Mutating a nanobody against an atypical PilZ domain protein

The target is a cyclic di-GMP receptor atypical PilZ domain-containing protein from a Gammaproteobacteria bacterium, with this sequence: MSQPSCDTDIPTGVHFQAQLPVAWEPLPPGGAEQVSGDLANEELLGKLLILDEAVADTEEDAQQEHWRRVEAKLDLMLSLLGEMLAAQRGLPAARPVCLGGEVLCIDGITDQPLPEAGQPLRVQLYLMPSIPRPLVVAAEVLPTEVPHRLLLRLTGLPETTRELLERFVFRQHRRAIAQARGHSSAGQPGKSQHL

The starting binder is a 124-residue nanobody: QVQLQESGGGLVQAGGSLKLSCTASGLVDNILRMGWFRQIARKKREFVASIRVFSGVTNYLDSVKGRFIISRDDAKNTLYLQMNSLKPEDTAVYYCAAKVFEISGSSFRFEDYWGQGTQVTVSS

Predicted starting complex, target first:
């Protein structure tokens, strides 16, 4: 089924689309800040941003090339570990998602009933499937006219965690734009294409 | 290591306008939020306005909503505060601030950086 764009339900802010493992469950009232405010979220987002760090221009070219080879091997190892964990049925089903700093849209939900608008949820979202640690956030179901869609407003996020999420979303957005342009061969090689 | 430099302060009559600027330099790619604070004489420094760098979401002190407009030029790493319909009670030293995500090895921390401040004086 072709994924419709989530931009009809999401404000025109920065967001990205991907196929990501995601799960949800009911959340008891009053738990949003405890769930979304877990320091594990801040730690995860910070580590993901560190892993995606661009190589500094001030390093020597030979040392940069050595570290790029190390990074490529580590990325392969993480990918293989992610595949092993998925084979052990450790990850929920991957679905089309559209993620911004405030809204999460999950499409393609044909295998279970959808929660009702207004219902609070605990959501597990694997932002990088090769790393089997989820972002775990509270959310509230928003109404949508699109069938088989779960539209969520992220709730209870501390200011710092939301800012890190916004930084992560922005980086994925910029990466998606670069990939759509086919990565011009003129003049700009050398940025890591990982993540 | 982020440095912030304010400009645009000065003397203006009540009802007038000023536009403050704050240019960020150094490791600016990791600035998460920028904002303006002000210190009125003999009072605590108070929040005025902020902008989240990566989403553009703004927030304002209630008493300045509708009169002040915060904005940012991403290409110039410059934060602005357009101050309209100024009142004598807006007289203060205005500070630019930035919240920065700093990477240290395999870890990270958050640091706040402040400018030196720029005086805004609104005469009646």
């Amino acid at each position: 089924m072709s994924q419709p764009s989530c931009d009809t339900d999401i404000p025109t802010g920065v967001h990205f689309q991907a196929q990501l493992p995601v799960a949800w469950e009911p959340l008891p009232p009053g738990g949003a800040e405890q769930v979304s405010g877990d320091l594990a979220n801040e730690e995860l987002l910070g580590k993901l941003l560190i892993l995606d760090e661009a190589v500094a221009d001030t390093e020597e070219d030979a040392q940069q090339e050595h570290w790029r080879r190390v990074e490529a091997k580590l990325d392969l190892m993480l990918s293989l570990l992610g595949e092993m964990l998925a084979a052990q049925r450790g990850l929920p089903a991957a679905r089309p998602v559209c993620l911004g700093g405030e809204v999460l849209c999950i499409d393609g939900i044909t295998d279970q009933p959808l929660p009702e608008a207004g219902q609070p949820l605990r959501v597990q979202l694997y932002l990088m499937p090769s790393i089997p640690r989820p972002l775990v956030v509270a959310a509230e179901v928003l109404p949508t006219e699109v069938p088989h869609r779960l539209l969520l407003r992220l709730t209870g996020l501390p200011e710092t965690t939301r800012e890190l999420l916004e930084r992560f979303v922005f980086r994925q957005h910029r990466r998606a734009i670069a990939q759509a342009r086919g990565h011009s061969s003129a003049g700009q090689p050398g940025k890591s294409q990982h993540l | 290591q982020v440095q912030l430099q304010e400009s645009g302060g000065g003397l203006v009559q009540a009802g007038g306008s000023l536009k403050l600027s704050c240019t960020a330099s150094g490791l600016v790619d990791n600035i998460l939020r920028m904002g303006w604070f002000r210190q009125i004489a003999r009072k605590k420094r108070e929040f005025v306005a902020s902008i989240r760098v990566f989403s553009g979401v703004t927030n304002y002190l209630d008493s300045v909503k509708g009169r002040f407009i915060i904005s940012r030029d991403d290409a110039k790493n410059t934060l602005y505060l357009q101050m309209n319909s100024l009142k004598p009670e807006d007289t203060a030293v205005y500070y630019c601030a930035a919240k920065v995500f700093e990477i240290s090895g395999s870890s990270f921390r958050f640091e706040d950086y402040w400018g030196q401040g720029t005086q805004v004086t609104v005469s009646s």

The site lies mainly on two helical stretches of the target, E42 to I50 and E159 to R171, where many glutamates surround hydrophobic residues such as L49, I50, L164 and F170. The nanobody reaches it with all three CDR loops. Numbering is sequential along each chain and follows no antibody scheme.

All structures and binding outcomes here are computed predictions, and none comes from an experiment. Each trial makes one mutation in the working design, the best nanobody so far, and is compared with it.

What happens when S55 in the binder's CDR2 becomes phenylalanine?

Prediction: S55F is predicted to be advantageous. The serine lies against the target's E166 and hydrogen bonds to it. Phenylalanine gives up that bond but still touches E166, and also reaches the target's V14, G100, G101 and V169. Glycines leave the backbone exposed for a flat ring to rest on, and covering this patch probably outweighs the lost bond. S55F joins the working design.

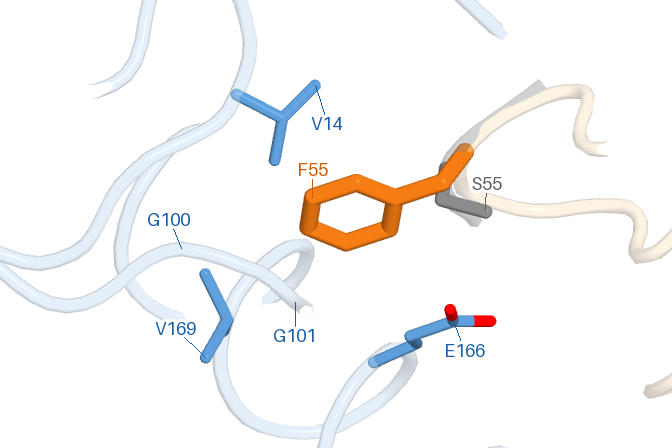
S55F, with the old side chain in gray, the new one in orange, and target residues V14, G100, G101, E166 and V169 in blue. The close-ups each come from a single predicted structure, whose polar contacts are dashed; some don't hold up in repeat predictions, and the text doesn't count them.

What does N30L do in the binder's CDR1?

Prediction: N30L is predicted to be tolerated, with about the same affinity. Asparagine hydrogen bonds to the target's R167, whereas leucine only grazes it. The bond seems to be worth little, perhaps because water can take its place. With no gain, the working design keeps N30.

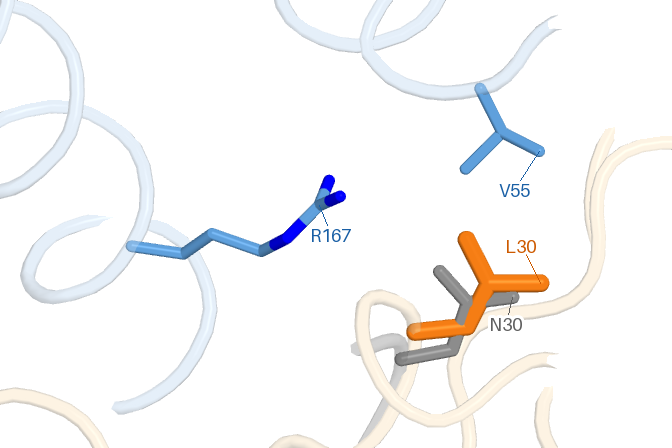
N30L with the target's V55 and R167.

How does D29I, one position earlier, fare?

Prediction: D29I leaves predicted affinity essentially unchanged. Aspartate and isoleucine alike make only glancing contact with the target's R167, so the negative charge apparently contributes little. D29 stays.

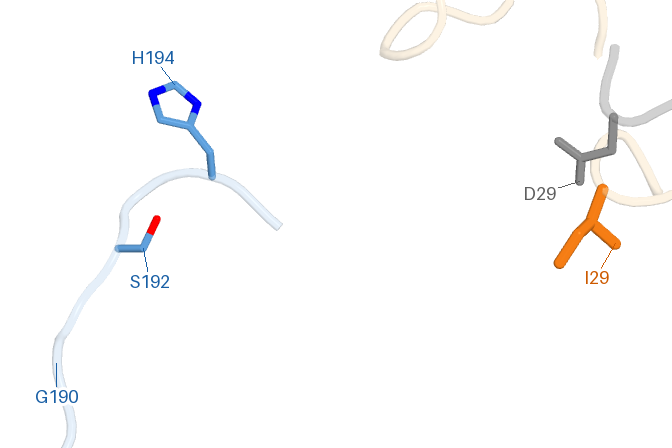
D29I with the target's G190, S192 and H194.

What if F101 in the binder's CDR3 becomes leucine?

Prediction: Predicted affinity increases with F101L. Phenylalanine sits between the two helices, against the target's G46, L49 and L164, while leucine keeps only L164. The contacts alone do not explain the gain, though a smaller hydrophobic side chain may fit this space with less crowding. The working design now carries S55F and F101L.

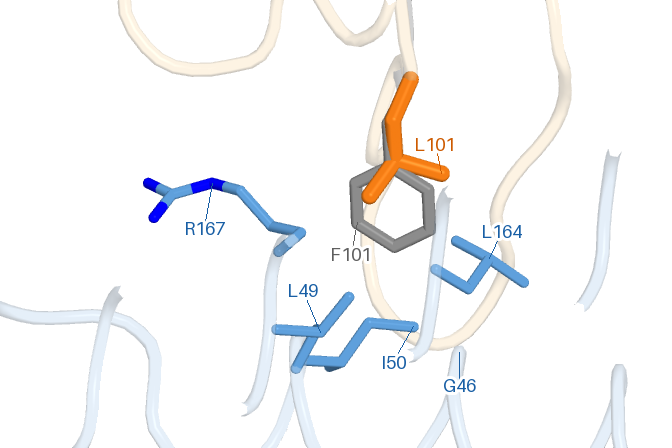
F101L with the target's G46, L49, I50, L164 and R167.

What is the effect of isoleucine at binder position 55?

Prediction: F55I is predicted to be severely damaging. Of the ring's contacts, isoleucine retains only the target's E166, letting go of V14, G100, G101 and V169. Elsewhere, the binder's K99 loses its hydrogen bond to the target's T160, and the binder's F108 shifts from I50 toward L164. Being hydrophobic is evidently not enough here: a short, branched side chain seems unable to span the patch. F55 stays.

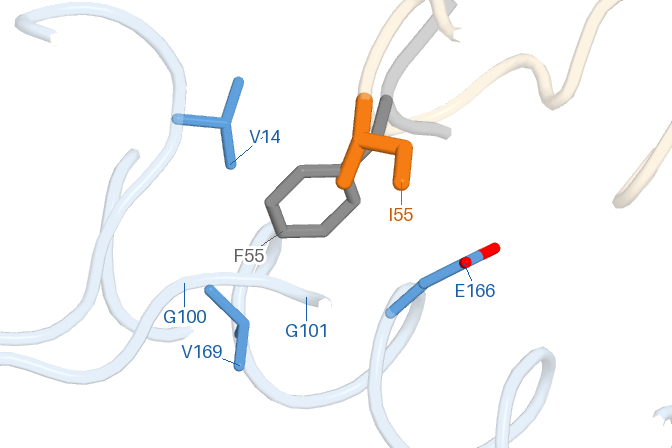
F55I with the target's V14, G100, G101, E166 and V169.

And leucine in place of the binder's neighboring F54?

Prediction: With F54L, predicted affinity decreases. Both side chains rest against the target's R167 and F170, although the binder's F108 loses touch with E43 in the mutant. A ring can stack against an arginine or another ring in a way leucine cannot, which may account for the drop. The working design keeps F54.

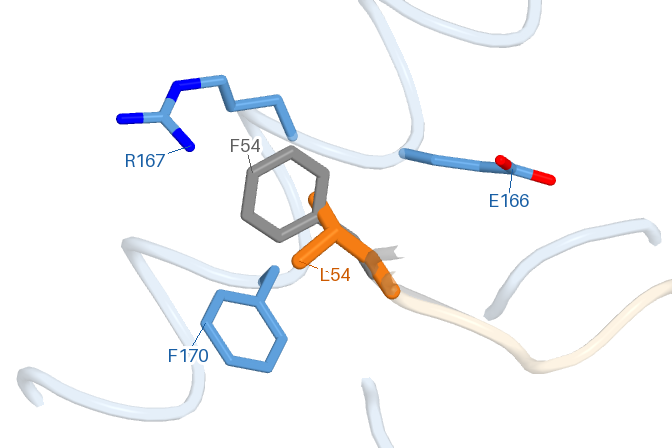
F54L with the target's E166, R167 and F170.

What follows from R52Y in the binder's CDR2?

Prediction: R52Y is predicted to be highly damaging. The arginine forms a salt bridge with the target's E166 and lies along R162, despite their like charges. With tyrosine, the nanobody has no reliably modelled placement on the target, so no new contacts can be described. Losing a positive charge on this acidic surface is a plausible cause. R52 is retained.

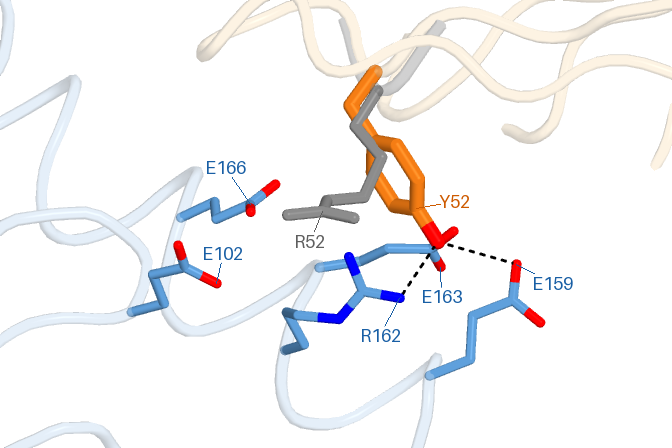
R52Y with the target's E102, E159, R162, E163 and E166.

How does methionine do at binder position 54?

Prediction: F54M lowers predicted affinity. Methionine keeps the phenylalanine's contacts with the target's R167 and F170 and adds E166. Since leucine and methionine both reach the original partners and both fall short, the flat aromatic face is probably what matters. F54 remains.

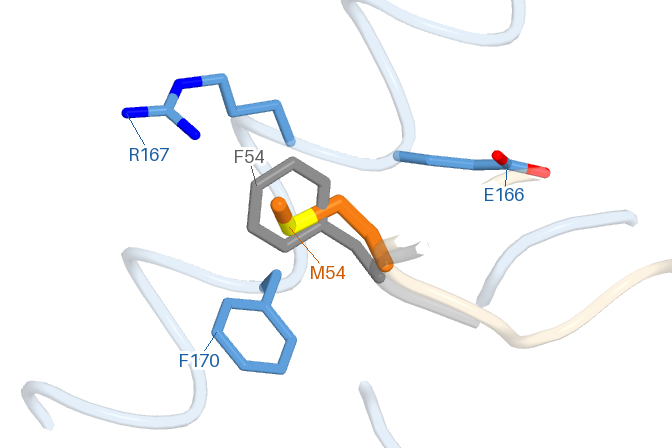
F54M with the target's E166, R167 and F170.

What happens when the binder's L101 becomes valine?

Prediction: L101V is predicted to be tolerated, with no clear gain or loss. Valine touches the target's L49 where leucine touches L164. The rest of CDR3 adjusts, with I103 picking up L49 and F108 releasing E43 and I50. The space seems to accept either of these smaller aliphatic side chains. The working design keeps L101.

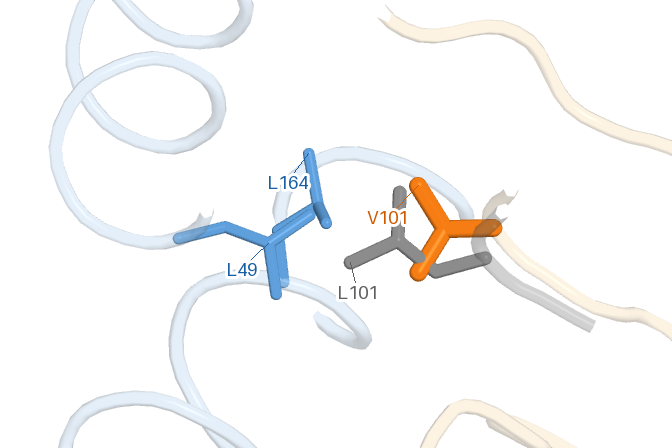
L101V with the target's L49 and L164.

What does tryptophan do in place of F110 in the binder's CDR3?

Prediction: Predicted affinity decreases with F110W. Tryptophan meets the same target residues as phenylalanine, T160 and L164, but the binder's K99 no longer hydrogen bonds to T160. The larger ring may disturb its neighbors without finding any new partner. F110 stays.

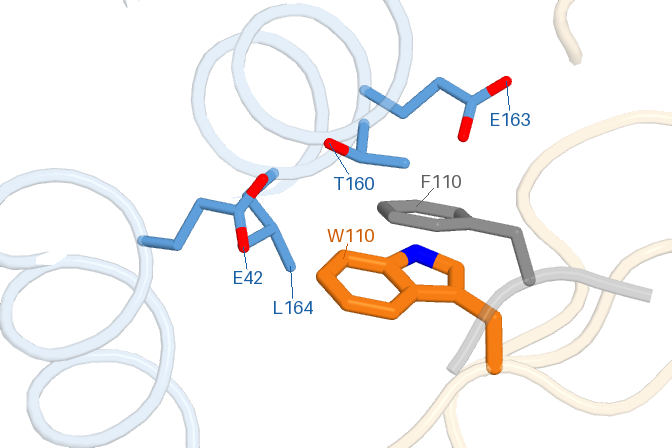
F110W with the target's E42, T160, E163 and L164.

How does F108L, in the same binder loop, turn out?

Prediction: F108L is predicted to be damaging. Phenylalanine lies along one helix of the target, covering E42, E43, G46 and I50. Leucine holds only G46 and I50, and the binder's I103 also loses contact with I50. A broad ring appears better suited to the shallow surface around that glycine. F108 is kept.

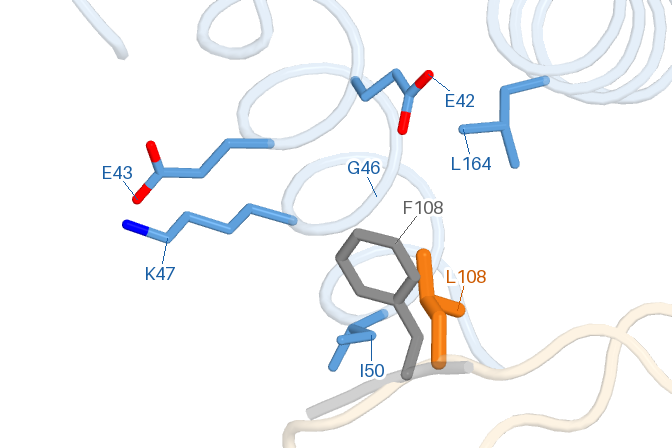
F108L with the target's E42, E43, G46, K47, I50 and L164.

What if L32 in the binder's CDR1 becomes tyrosine?

Prediction: L32Y decreases predicted affinity. Leucine rests on the target's E163 and R167, and tyrosine adds L164 to these. However, the hydrogen bonds from the binder's N30 to R167 and from its K99 to T160 disappear, as does the contact of its R52 with R162. The extra bulk probably unsettles the surrounding interface. The working design keeps L32.

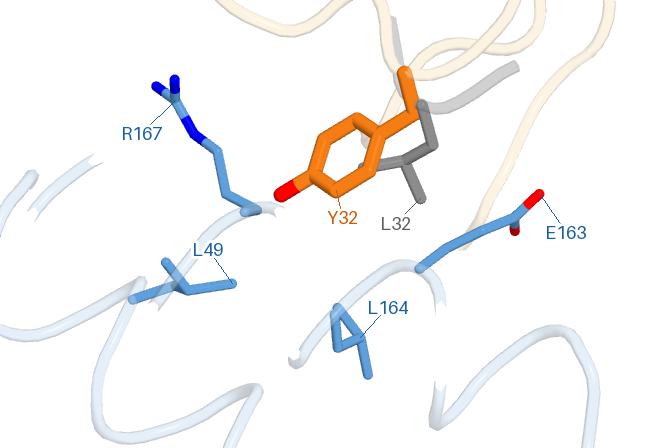
L32Y with the target's L49, E163, L164 and R167.

What comes of S107Y in the binder's CDR3?

Prediction: S107Y is predicted to be tolerated, leaving affinity about where it is. Serine only brushes the target's K47 and I50, and tyrosine only brushes I50. The ring seems to find little surface to cover from this position. S107 stays.

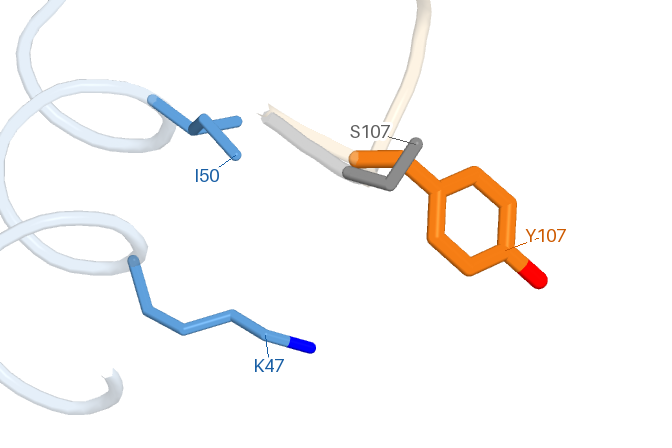
S107Y with the target's K47 and I50.

How does isoleucine fare at binder position 52?

Prediction: Predicted affinity decreases sharply with R52I. Isoleucine cannot replace the arginine's salt bridge to the target's E166, and, as with tyrosine, the modelled complex is too uncertain to read contacts from. Two differently shaped neutral residues giving the same result suggests that arginine's charge and reach help anchor the nanobody. R52 remains.

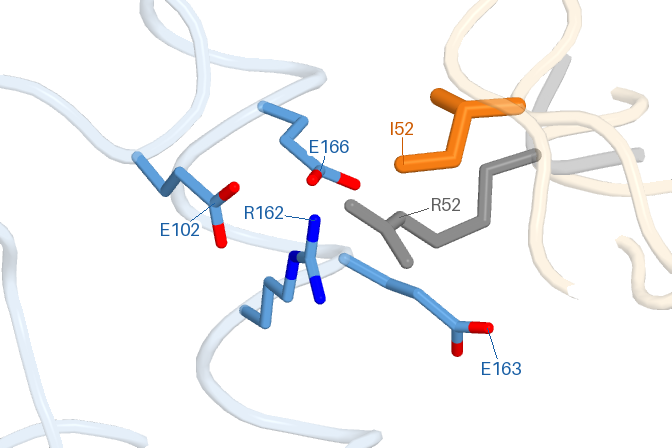
R52I with the target's E102, R162, E163 and E166.

What is the effect of I103R in the binder's CDR3?

Prediction: I103R is predicted to be damaging. Isoleucine packs against the target's I50, while arginine keeps that contact and adds a salt bridge to E53. The contacts do not explain the loss. Possibly the ion pair gains little over contact with water, and arginine is a poorer hydrophobic partner for I50. I103 is kept.

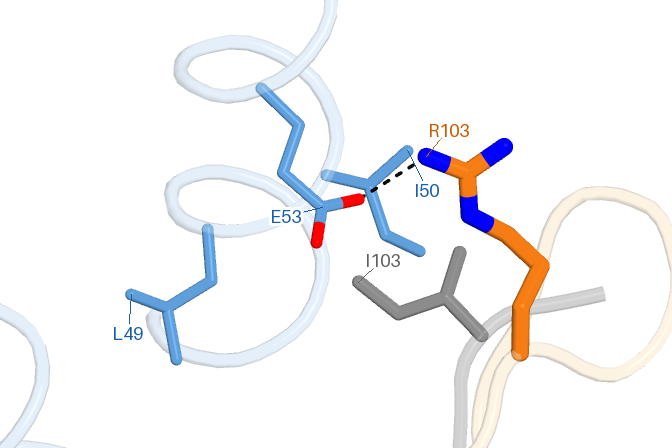
I103R with the target's L49, I50 and E53.

And arginine at binder position 107?

Prediction: S107R makes no appreciable difference to predicted affinity. In place of serine's faint contacts with the target's K47 and I50, arginine just skims I50. Together with the tyrosine result, this suggests that the side chain lies largely outside the interface. The working design keeps S107.

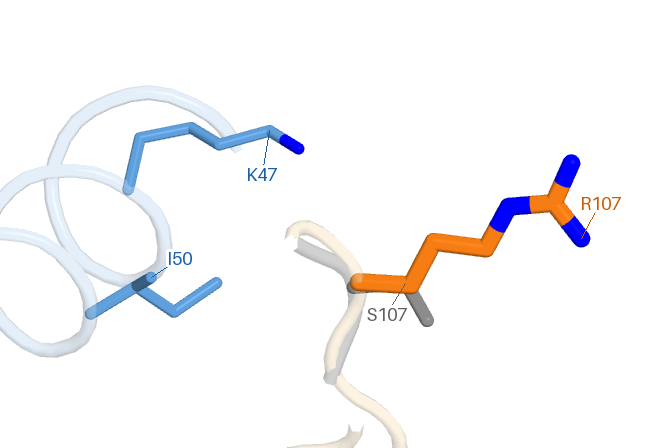
S107R with the target's K47 and I50.

The best design overall carries S55F and F101L. Its predicted affinity is far higher than that of the starting nanobody, and its interface is modelled with confidence. Its sequence is: QVQLQESGGGLVQAGGSLKLSCTASGLVDNILRMGWFRQIARKKREFVASIRVFFGVTNYLDSVKGRFIISRDDAKNTLYLQMNSLKPEDTAVYYCAAKVLEISGSSFRFEDYWGQGTQVTVSS

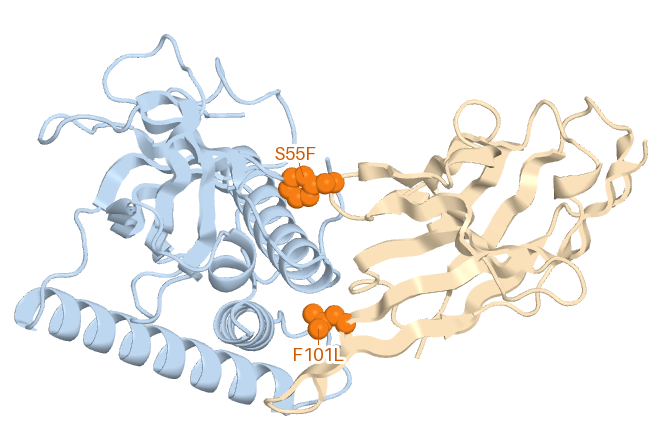
The whole final complex, with the target in pale blue, the binder in pale orange, and the side chains that differ from the start as orange spheres.

What does this target want from a binder?

The predictions favor positive charge facing the glutamates of the helix running from E159 to R171. The binder's R52 pairs with E166, and neither neutral replacement preserves a reliable complex. Its R33 pairs with E159 and E163, and its K99 with E163, although neither is mutated here.

They also favor phenylalanine at binder position 55, over the target's V14, G100, G101 and V169; at 54, against R167 and F170; and at 108, along the helix around G46. Aliphatic replacements lower predicted affinity at each. Position 101, between the helices, instead prefers a smaller aliphatic residue, leucine or valine, and 103 does better with isoleucine than arginine against the target's I50. Binder positions 29, 30 and 107 accept the mutations tried but gain nothing from them.

The predictions argue against removing the charge at 52, giving up the rings at 54, 55 and 108, or enlarging the binder's L32 to tyrosine or F110 to tryptophan. Both enlargements coincide with loss of the hydrogen bond between the binder's K99 and the target's T160. An added contact, even a salt bridge, is no guarantee of higher predicted affinity.